Shaping a minibinder against lumazine synthase

The target is 6,7-dimethyl-8-ribityllumazine synthase from Pseudomonadota, an enzyme of riboflavin biosynthesis. The site is a largely helical surface where hydrophobic side chains sit among charged ones, and the binder is an 88-residue miniprotein.

Target sequence: MNWKLSNIDRSSYRLRIICSLFNEKYTNRLLADSCSELKLYGIESPQVKITKVPGALEIPFVISRISVYENCDGILALGCILRGETYHFEIVANESARGIQEVSCNKNIPCINGILTVENETQAFERSVSKGRSFAKALIYMVDLSKSLEKERKE

Starting binder sequence: GIDFDYDKDYTKEELIALLEEFLKEPKNADSESILVALAKLARLGVFSQESKSALQKLQNAYFEGGDDNEFTEEQLETIQAMYDEAKQ

A model of the two together, with the target as the first chain:
Amino acid sequence: MNWKLSNIDRSSYRLRIICSLFNEKYTNRLLADSCSELKLYGIESPQVKITKVPGALEIPFVISRISVYENCDGILALGCILRGETYHFEIVANESARGIQEVSCNKNIPCINGILTVENETQAFERSVSKGRSFAKALIYMVDLSKSLEKERKE
Amino acid sequence: GIDFDYDKDYTKEELIALLEEFLKEPKNADSESILVALAKLARLGVFSQESKSALQKLQNAYFEGGDDNEFTEEQLETIQAMYDEAKQ
């Protein structure tokens, strides 16, 4: 997915990435690719704070704290939920997504859900090496948009 | 080298052709692209459980070996067998 991103100065952006430790070989690759893509669009390492949590269900709590206590422009959630490692695969996937979306909408902060939900390790591999840059581009797009909407409001 | 788009919807025949080109001259493609092509074929349902397990071993070895790993001779034999299976 190739959204067209404006050529603007993003040196003031403050971003957070929340990574699940469960299945971390896949999320570590998502993280690396996401960070590399952010750099291509002018968002350097000091502008990005990374937090690790045990699993996908813990991500909404951290996002909620960030939304209340930090000056943050956007949040990227990274994780990998693999069927067969939890009996409640659908519950983990649905409730983590619900929690992220609820905070994003209620606190007016862009949140990108980069939590992979996959049926097997082969699918996890394919998605982990291909999706990280797309998630980063989506985050940049939504932060750009959020700042544009705020500018319109203040006019 | 082989130009592989991770996001493109390839047909089974296109993926098999990519593997065939790779097997003729393995140094022309990076290992990651070949593993992604094999993963896409697996999603199309062309592999036995034995081949899916072999693919997982190839993927694990790739993550353990870092960015510029070339396939070993044994790994190439495994990929050849998977290619032969996908063609039938």

All structures and binding effects here are predictions from computer-modelled interfaces, with nothing measured. Each round edits the template, meaning the best design so far, and is compared with it.

Q: What happens with lysine 40 to methionine and phenylalanine 63 to valine? On the binder's second helix, Lys40 forms a salt bridge with target Glu126. On its third, Phe63 rests against target Lys25, Tyr26, Phe125 and Val129.

A: The modelled interaction gets much weaker, and the binder has no reliable placement. Losing a charge pair and a broad ring could both hurt, but their effects cannot be separated here.

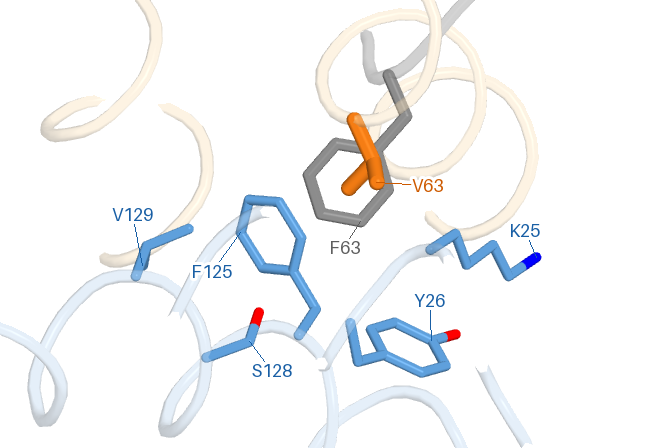
Phenylalanine 63 to valine near target Lys25, Tyr26, Phe125 and Val129, with the old side chain gray, the new one orange and target residues blue. In every panel, a dashed line is a polar contact in that particular model; the text follows the consensus of the predictions, so the two can differ.

Q: How about alanine 39 to threonine with leucine 55 to tyrosine? Ala39, on the second helix, grazes target Thr122 and Glu126, while Leu55, on the third, just reaches Thr122.

A: This pair ranks far lower, with no dependable bound structure. Both replacements are larger, so crowding near Thr122 is one possibility.

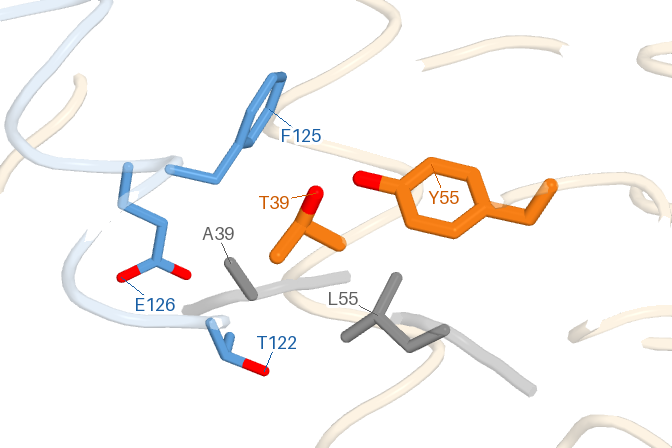
Alanine 39 to threonine and leucine 55 to tyrosine, with target Thr122, Phe125 and Glu126.

Q: What do lysine 40 to glutamate and phenylalanine 63 to tyrosine do? The old residues pair with target Glu126 and cover the patch around target Phe125, respectively.

A: The design comes out far behind in the prediction, and its position is uncertain. Glu40 would probably repel Glu126, and the tyrosine hydroxyl may lack a partner.

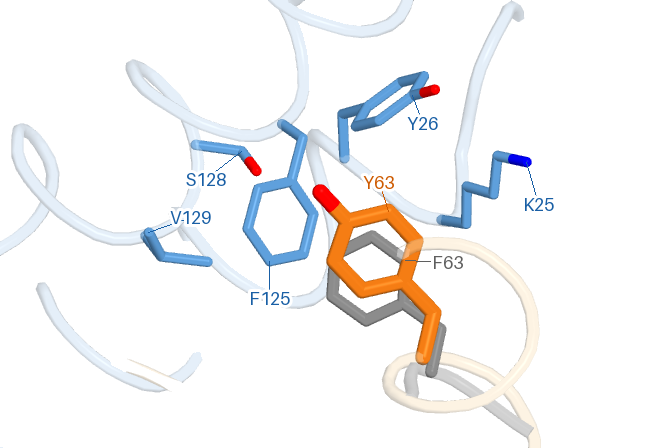
Phenylalanine 63 to tyrosine, overlaid on the template's pose, with target Lys25, Tyr26, Phe125 and Val129.

Q: Next come tyrosine 6 to phenylalanine and lysine 40 to arginine. Tyr6, in the binder's opening loop, lies against target Val129 and Ser130, and Lys40 pairs with Glu126. How do they fare?

A: They score below the template, again without a trustworthy pose. The ring and the positive charge both survive, so the missing hydroxyl or arginine's larger tip may matter.

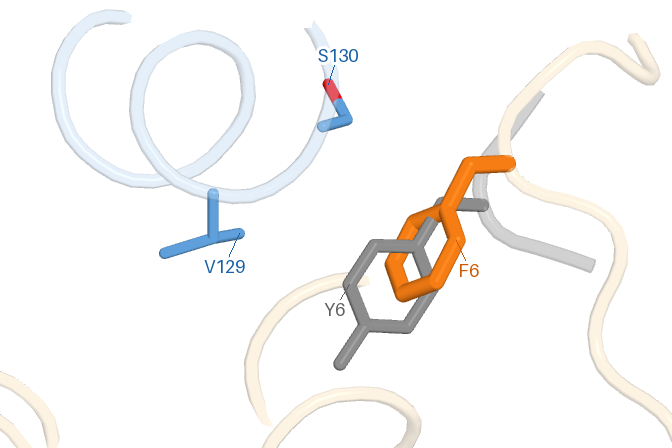
Tyrosine 6 to phenylalanine beside target Val129 and Ser130.

Q: What about glutamine 59 to methionine? Gln59 sits on the third helix, against target Phe125.

A: The modelled interaction gets stronger, and this becomes the template. Met59 keeps Phe125 and also reaches target Thr122. A flexible nonpolar chain probably suits this spot beside an aromatic ring better than an amide, which is costly to pull out of water.

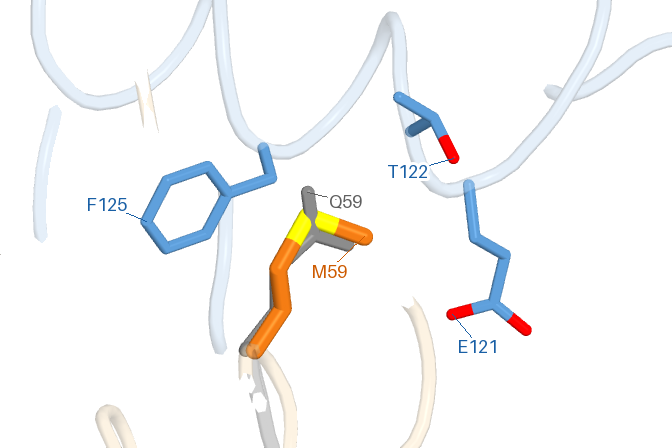
Glutamine 59 to methionine with target Glu121, Thr122 and Phe125.

Q: Tyr62, a turn along the same helix, also leans on target Phe125. What follows from tyrosine 62 to phenylalanine?

A: It ranks lower. Phe62 still meets Phe125, so the contacts do not explain the drop, though the hydroxyl is the only group removed.

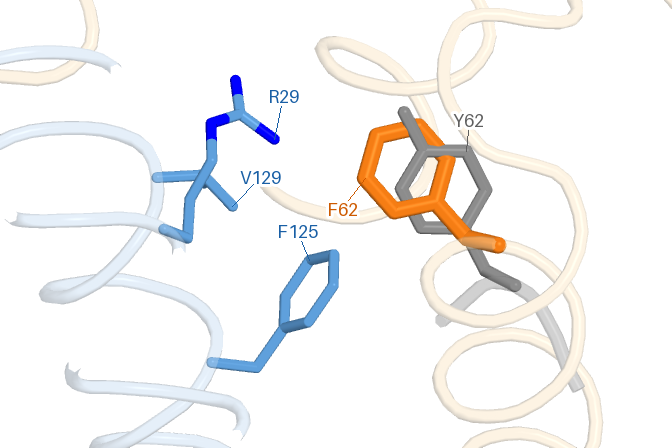
Tyrosine 62 to phenylalanine with target Arg29, Phe125 and Val129.

Q: How does the binder respond to aspartate 7 to alanine and glutamate 32 to aspartate? Loop residue Asp7 makes a salt bridge with target Lys131. Glu32, on the second helix, makes one with target Arg29 and touches Val129.

A: The variant comes out behind in the prediction. Ala7 has no lasting contact, and Asp32 keeps Arg29 but loses Val129, as do the binder's Tyr6 and Phe63. Elsewhere, Val36 meets target Phe125, Phe63 meets Lys25, Tyr62 hydrogen bonds to Arg29, and Arg43 moves away from the like-charged target Arg127. These gains apparently do not offset the lost salt bridge and packing.

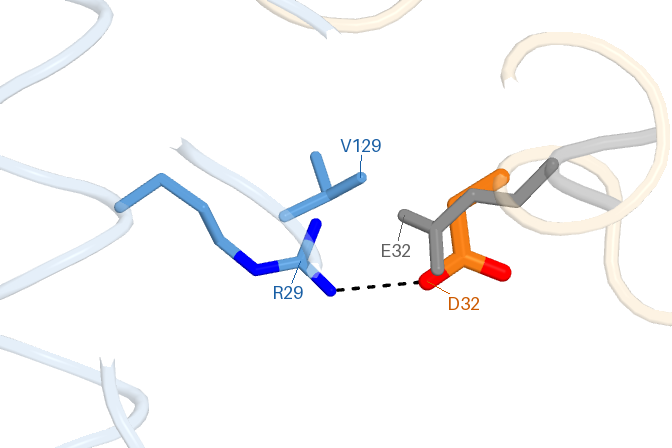
Glutamate 32 to aspartate beside target Arg29 and Val129.

Q: What is the effect of tyrosine 6 to tryptophan with phenylalanine 63 to tyrosine? Tyr6 touches target Val129 and Ser130, and Phe63 currently touches Tyr26, Phe125 and Val129.

A: The design scores far below the template and finds no convincing placement. Tyr63 has now appeared in two large drops, which makes its hydroxyl a suspect, but each time another edit comes with it.

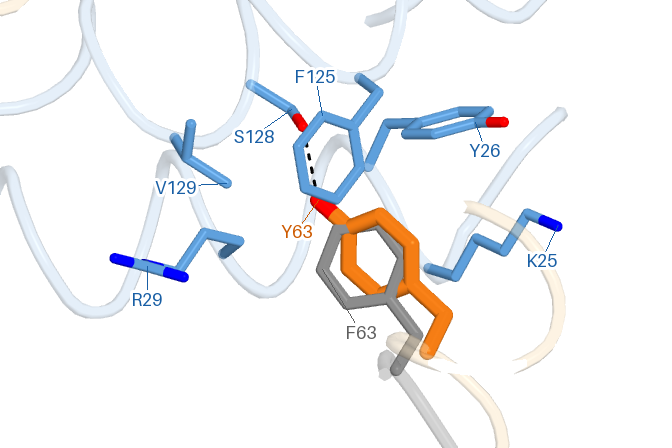
Phenylalanine 63 to tyrosine among target Lys25, Tyr26, Arg29, Phe125 and Val129.

Q: And methionine 59 to arginine with asparagine 69 to aspartate? Met59 lies against target Thr122 and Phe125, while Asn69 is a loop residue with no regular target contact.

A: The modelled interaction gets much weaker, and the pose is unresolved. Putting a charge where methionine outdid glutamine is the likelier cause, although Asp69 may contribute.

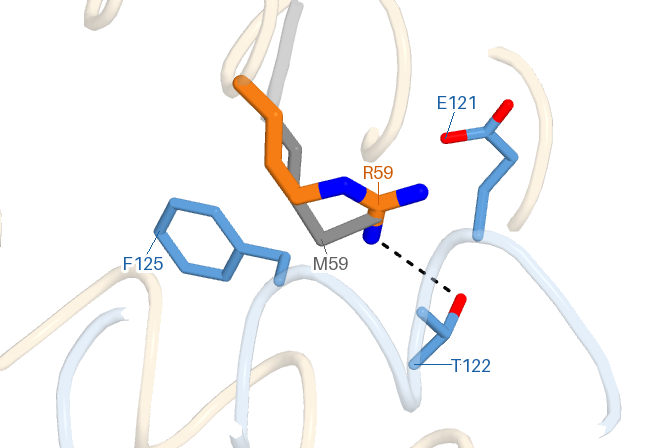
Methionine 59 to arginine with target Glu121, Thr122 and Phe125.

Q: Where do tyrosine 6 to valine and arginine 43 to phenylalanine lead? Tyr6 covers target Val129 and Ser130. Arg43, on the second helix, pairs with target Glu126 but sits near the positive Arg127.

A: The pair ranks lower. Val6 keeps only Ser130, Phe43 merely brushes Gln123 and Arg127, and the binder's Phe63 loses Val129. Relief from charge repulsion seems not to repay the lost salt bridge and packing.

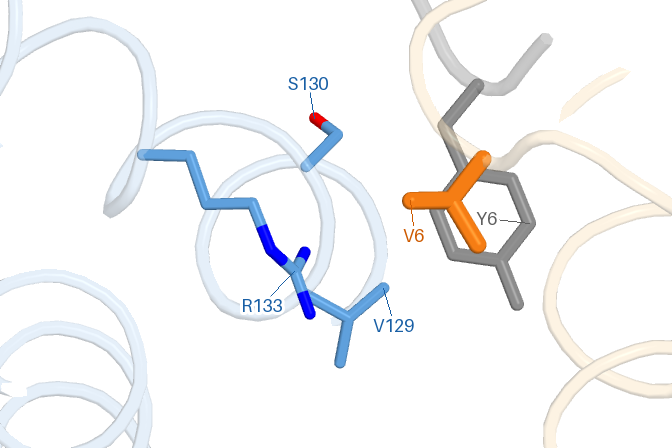
Tyrosine 6 to valine with target Val129, Ser130 and Arg133.

Q: What does glutamate 32 to phenylalanine do, at the position that pairs with target Arg29 and touches Val129?

A: It falls far behind in the prediction, leaving no reliable pose. A ring cannot make the salt bridge, and its bulk may fit poorly here.

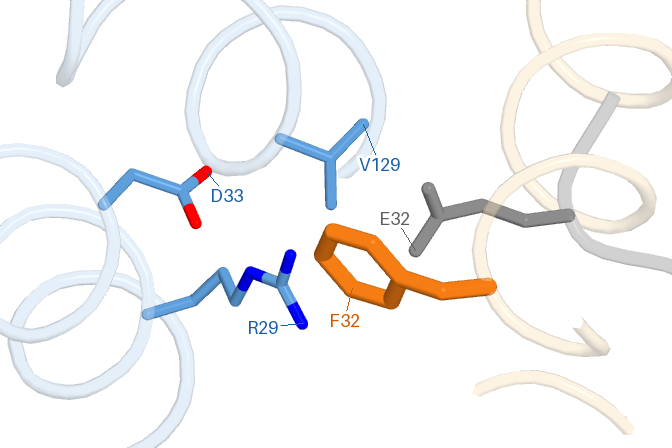
Glutamate 32 to phenylalanine with target Arg29, Asp33 and Val129.

Q: Tyr62 rests on target Phe125. How does tyrosine 62 to leucine compare?

A: It scores below the template, although Leu62 keeps Phe125 and the binder's Phe63 picks up Lys25. Both replacements at 62 lack a hydroxyl. Tyr62 hydrogen bonds to target Arg29 in the Ala7 and Asp32 variant, so that ability may count, though the template shows no such steady bond.

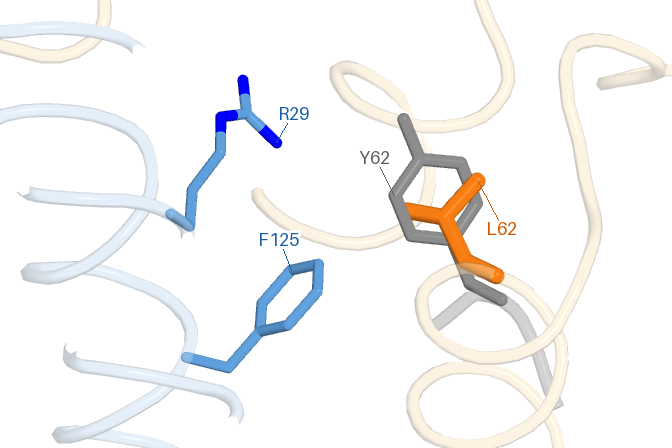
Tyrosine 62 to leucine beside target Arg29 and Phe125.

Q: What comes of aspartate 7 to glutamate and glutamate 70 to lysine? Asp7 pairs with target Lys131, and loop residue Glu70 makes no sustained contact.

A: This design ranks higher, and both edits enter the template. Glu7 keeps the salt bridge and adds a hydrogen bond to target Ser134, while Lys70 stays off the interface. The longer reach at 7 is a plausible reason, but the charge reversal at 70 could also help.

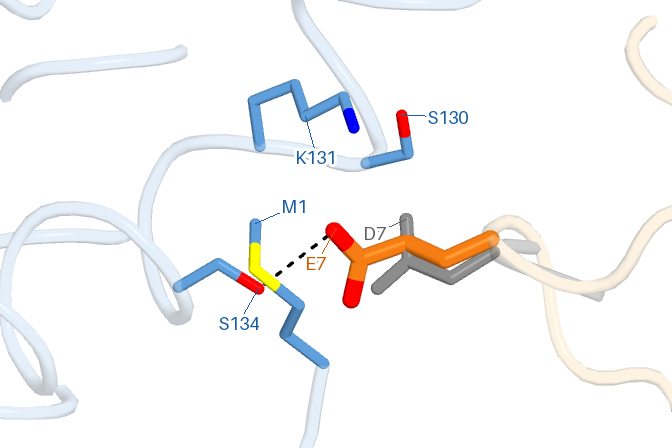
Aspartate 7 to glutamate with target Met1, Ser130, Lys131 and Ser134.

Q: What about glutamate 7 to glutamine with phenylalanine 63 to valine? Glu7 engages target Lys131 and Ser134, and in this template Phe63 touches Tyr26 and Phe125.

A: The modelled interaction gets weaker. Gln7 keeps Ser134, rests on Ser130 and hydrogen bonds to its backbone, but gives up the salt bridge. Val63 meets Lys25 and Phe125 without Tyr26, and the binder's Asn60 loses its hydrogen bond to Lys25. The missing charge, the missing ring or both may be responsible.

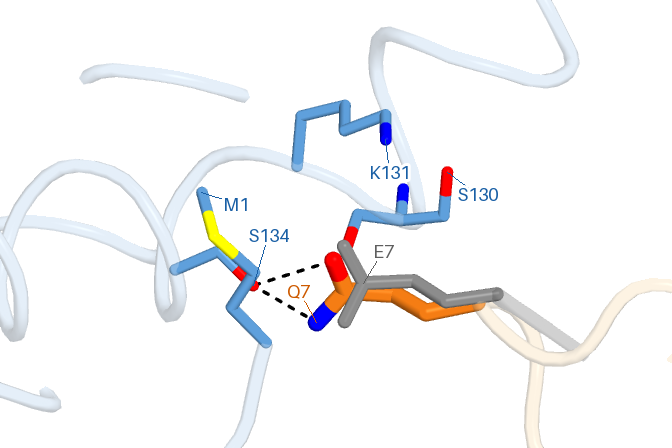
Glutamate 7 to glutamine with target Met1, Ser130, Lys131 and Ser134.

Q: Glu77, on the fourth helix, has no regular contact with the target. What happens with glutamate 77 to alanine?

A: It ranks about level, and the template keeps Glu77. Ala77 makes no lasting contact either, which probably explains the indifference.

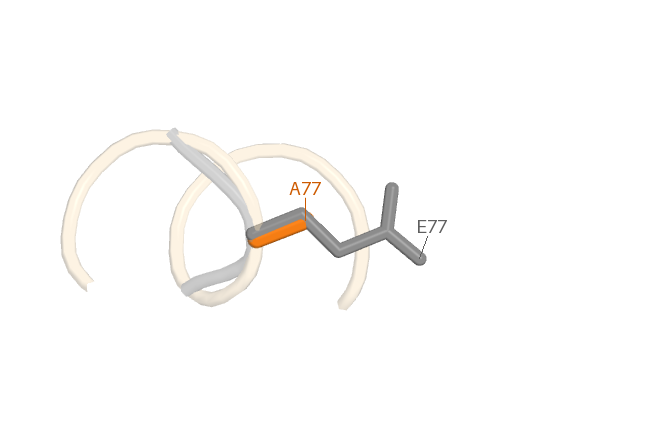
Glutamate 77 to alanine, with no target residue near enough to draw.

Q: How do leucine 35 to asparagine and valine 36 to alanine fare? On the second helix, Leu35 presses on target Phe125, and Val36 lightly touches Phe125, Glu126 and Val129.

A: They score far below the template, with no dependable placement. Together they strip nonpolar surface from beside Phe125, and asparagine may also unsettle the helix.

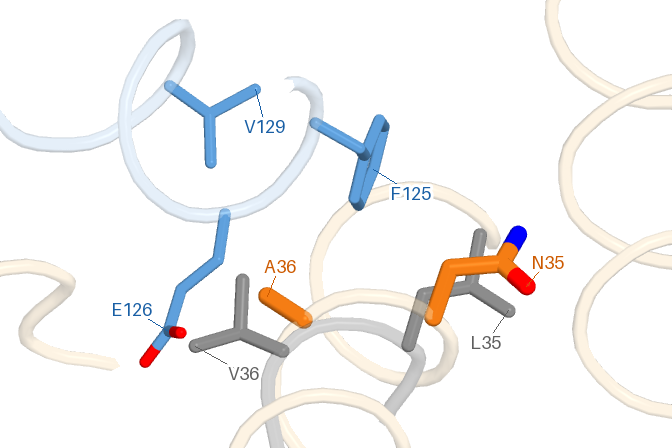
Leucine 35 to asparagine and valine 36 to alanine, with target Phe125, Glu126 and Val129.

Q: What is the result of glutamate 32 to isoleucine, where the glutamate meets target Arg29 and Val129?

A: It comes out behind in the prediction. Ile32 keeps Val129 but loses the salt bridge, and the binder's Tyr62 gains a hydrogen bond to Arg29. Aspartate, in a paired edit, kept only the salt bridge, so glutamate's advantage may be supplying charge and packing at once.

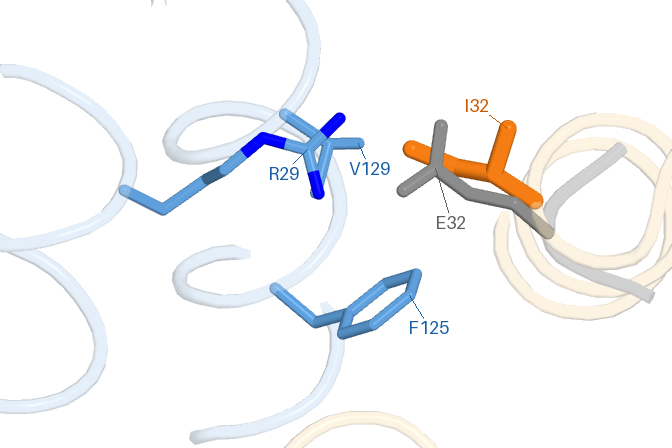
Glutamate 32 to isoleucine with target Arg29, Phe125 and Val129.

Q: What do glutamine 56 to isoleucine and phenylalanine 63 to tryptophan do? On the third helix, Gln56 lies against target Glu121, and Phe63 against Tyr26 and Phe125.

A: The modelled interaction gets much stronger, and both edits are kept. Ile56 stays on Glu121, Trp63 spans Lys25, Tyr26, Arg29, Phe125 and Val129, and the binder's Leu55 settles onto Thr122. The broad indole probably covers more of the rings and of the carbon stretches of lysine and arginine. Isoleucine may improve packing too, and neither edit is tested alone.

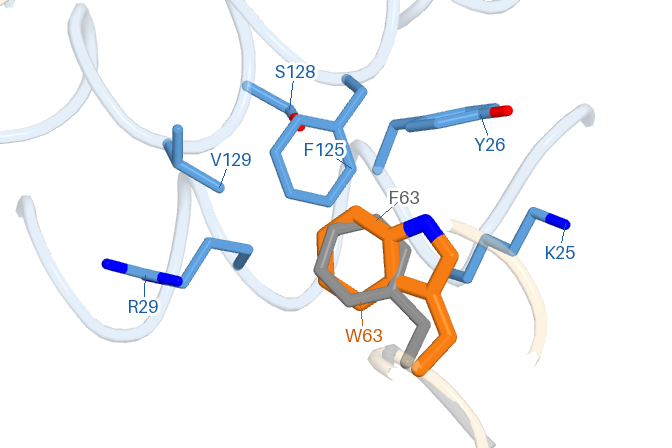
Phenylalanine 63 to tryptophan among target Lys25, Tyr26, Arg29, Phe125 and Val129.

That design is the best overall, ranking far above the start with a confidently predicted interface. It carries Glu7, Ile56, Met59, Trp63 and Lys70.

Final binder sequence: GIDFDYEKDYTKEELIALLEEFLKEPKNADSESILVALAKLARLGVFSQESKSALIKLMNAYWEGGDDNKFTEEQLETIQAMYDEAKQ

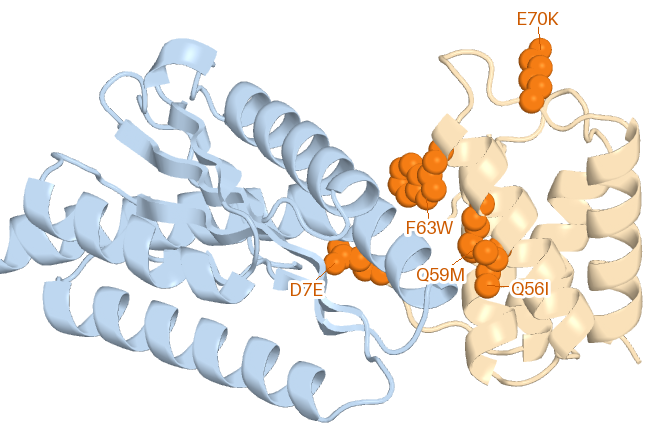
The final complex, with the target pale blue, the binder pale orange and side chains that differ from the start as orange spheres.

The predictions favor a binder that surrounds target Phe125 with hydrophobic side chains: leucine at binder position 35, methionine at 59, tyrosine with its hydroxyl at 62, and a large aromatic at 63, where tryptophan also covers Lys25, Tyr26, Arg29 and Val129. Leu55 and Ile56 extend the packing to target Thr122 and Glu121, and Tyr6 covers Val129 and Ser130. Around this core they favor complementary charges, with binder Glu7 facing Lys131, Glu32 facing Arg29, and Lys40 and Arg43 facing Glu126.

The clearest things to avoid, from single edits, are hydrophobic replacements for Glu32 and taking the hydroxyl from position 62. Paired edits also caution against removing the other salt bridges, placing polar or charged groups at 35 or 59, using valine or tyrosine at 63, replacing Tyr6 or Lys40, and enlarging 39 and 55 together.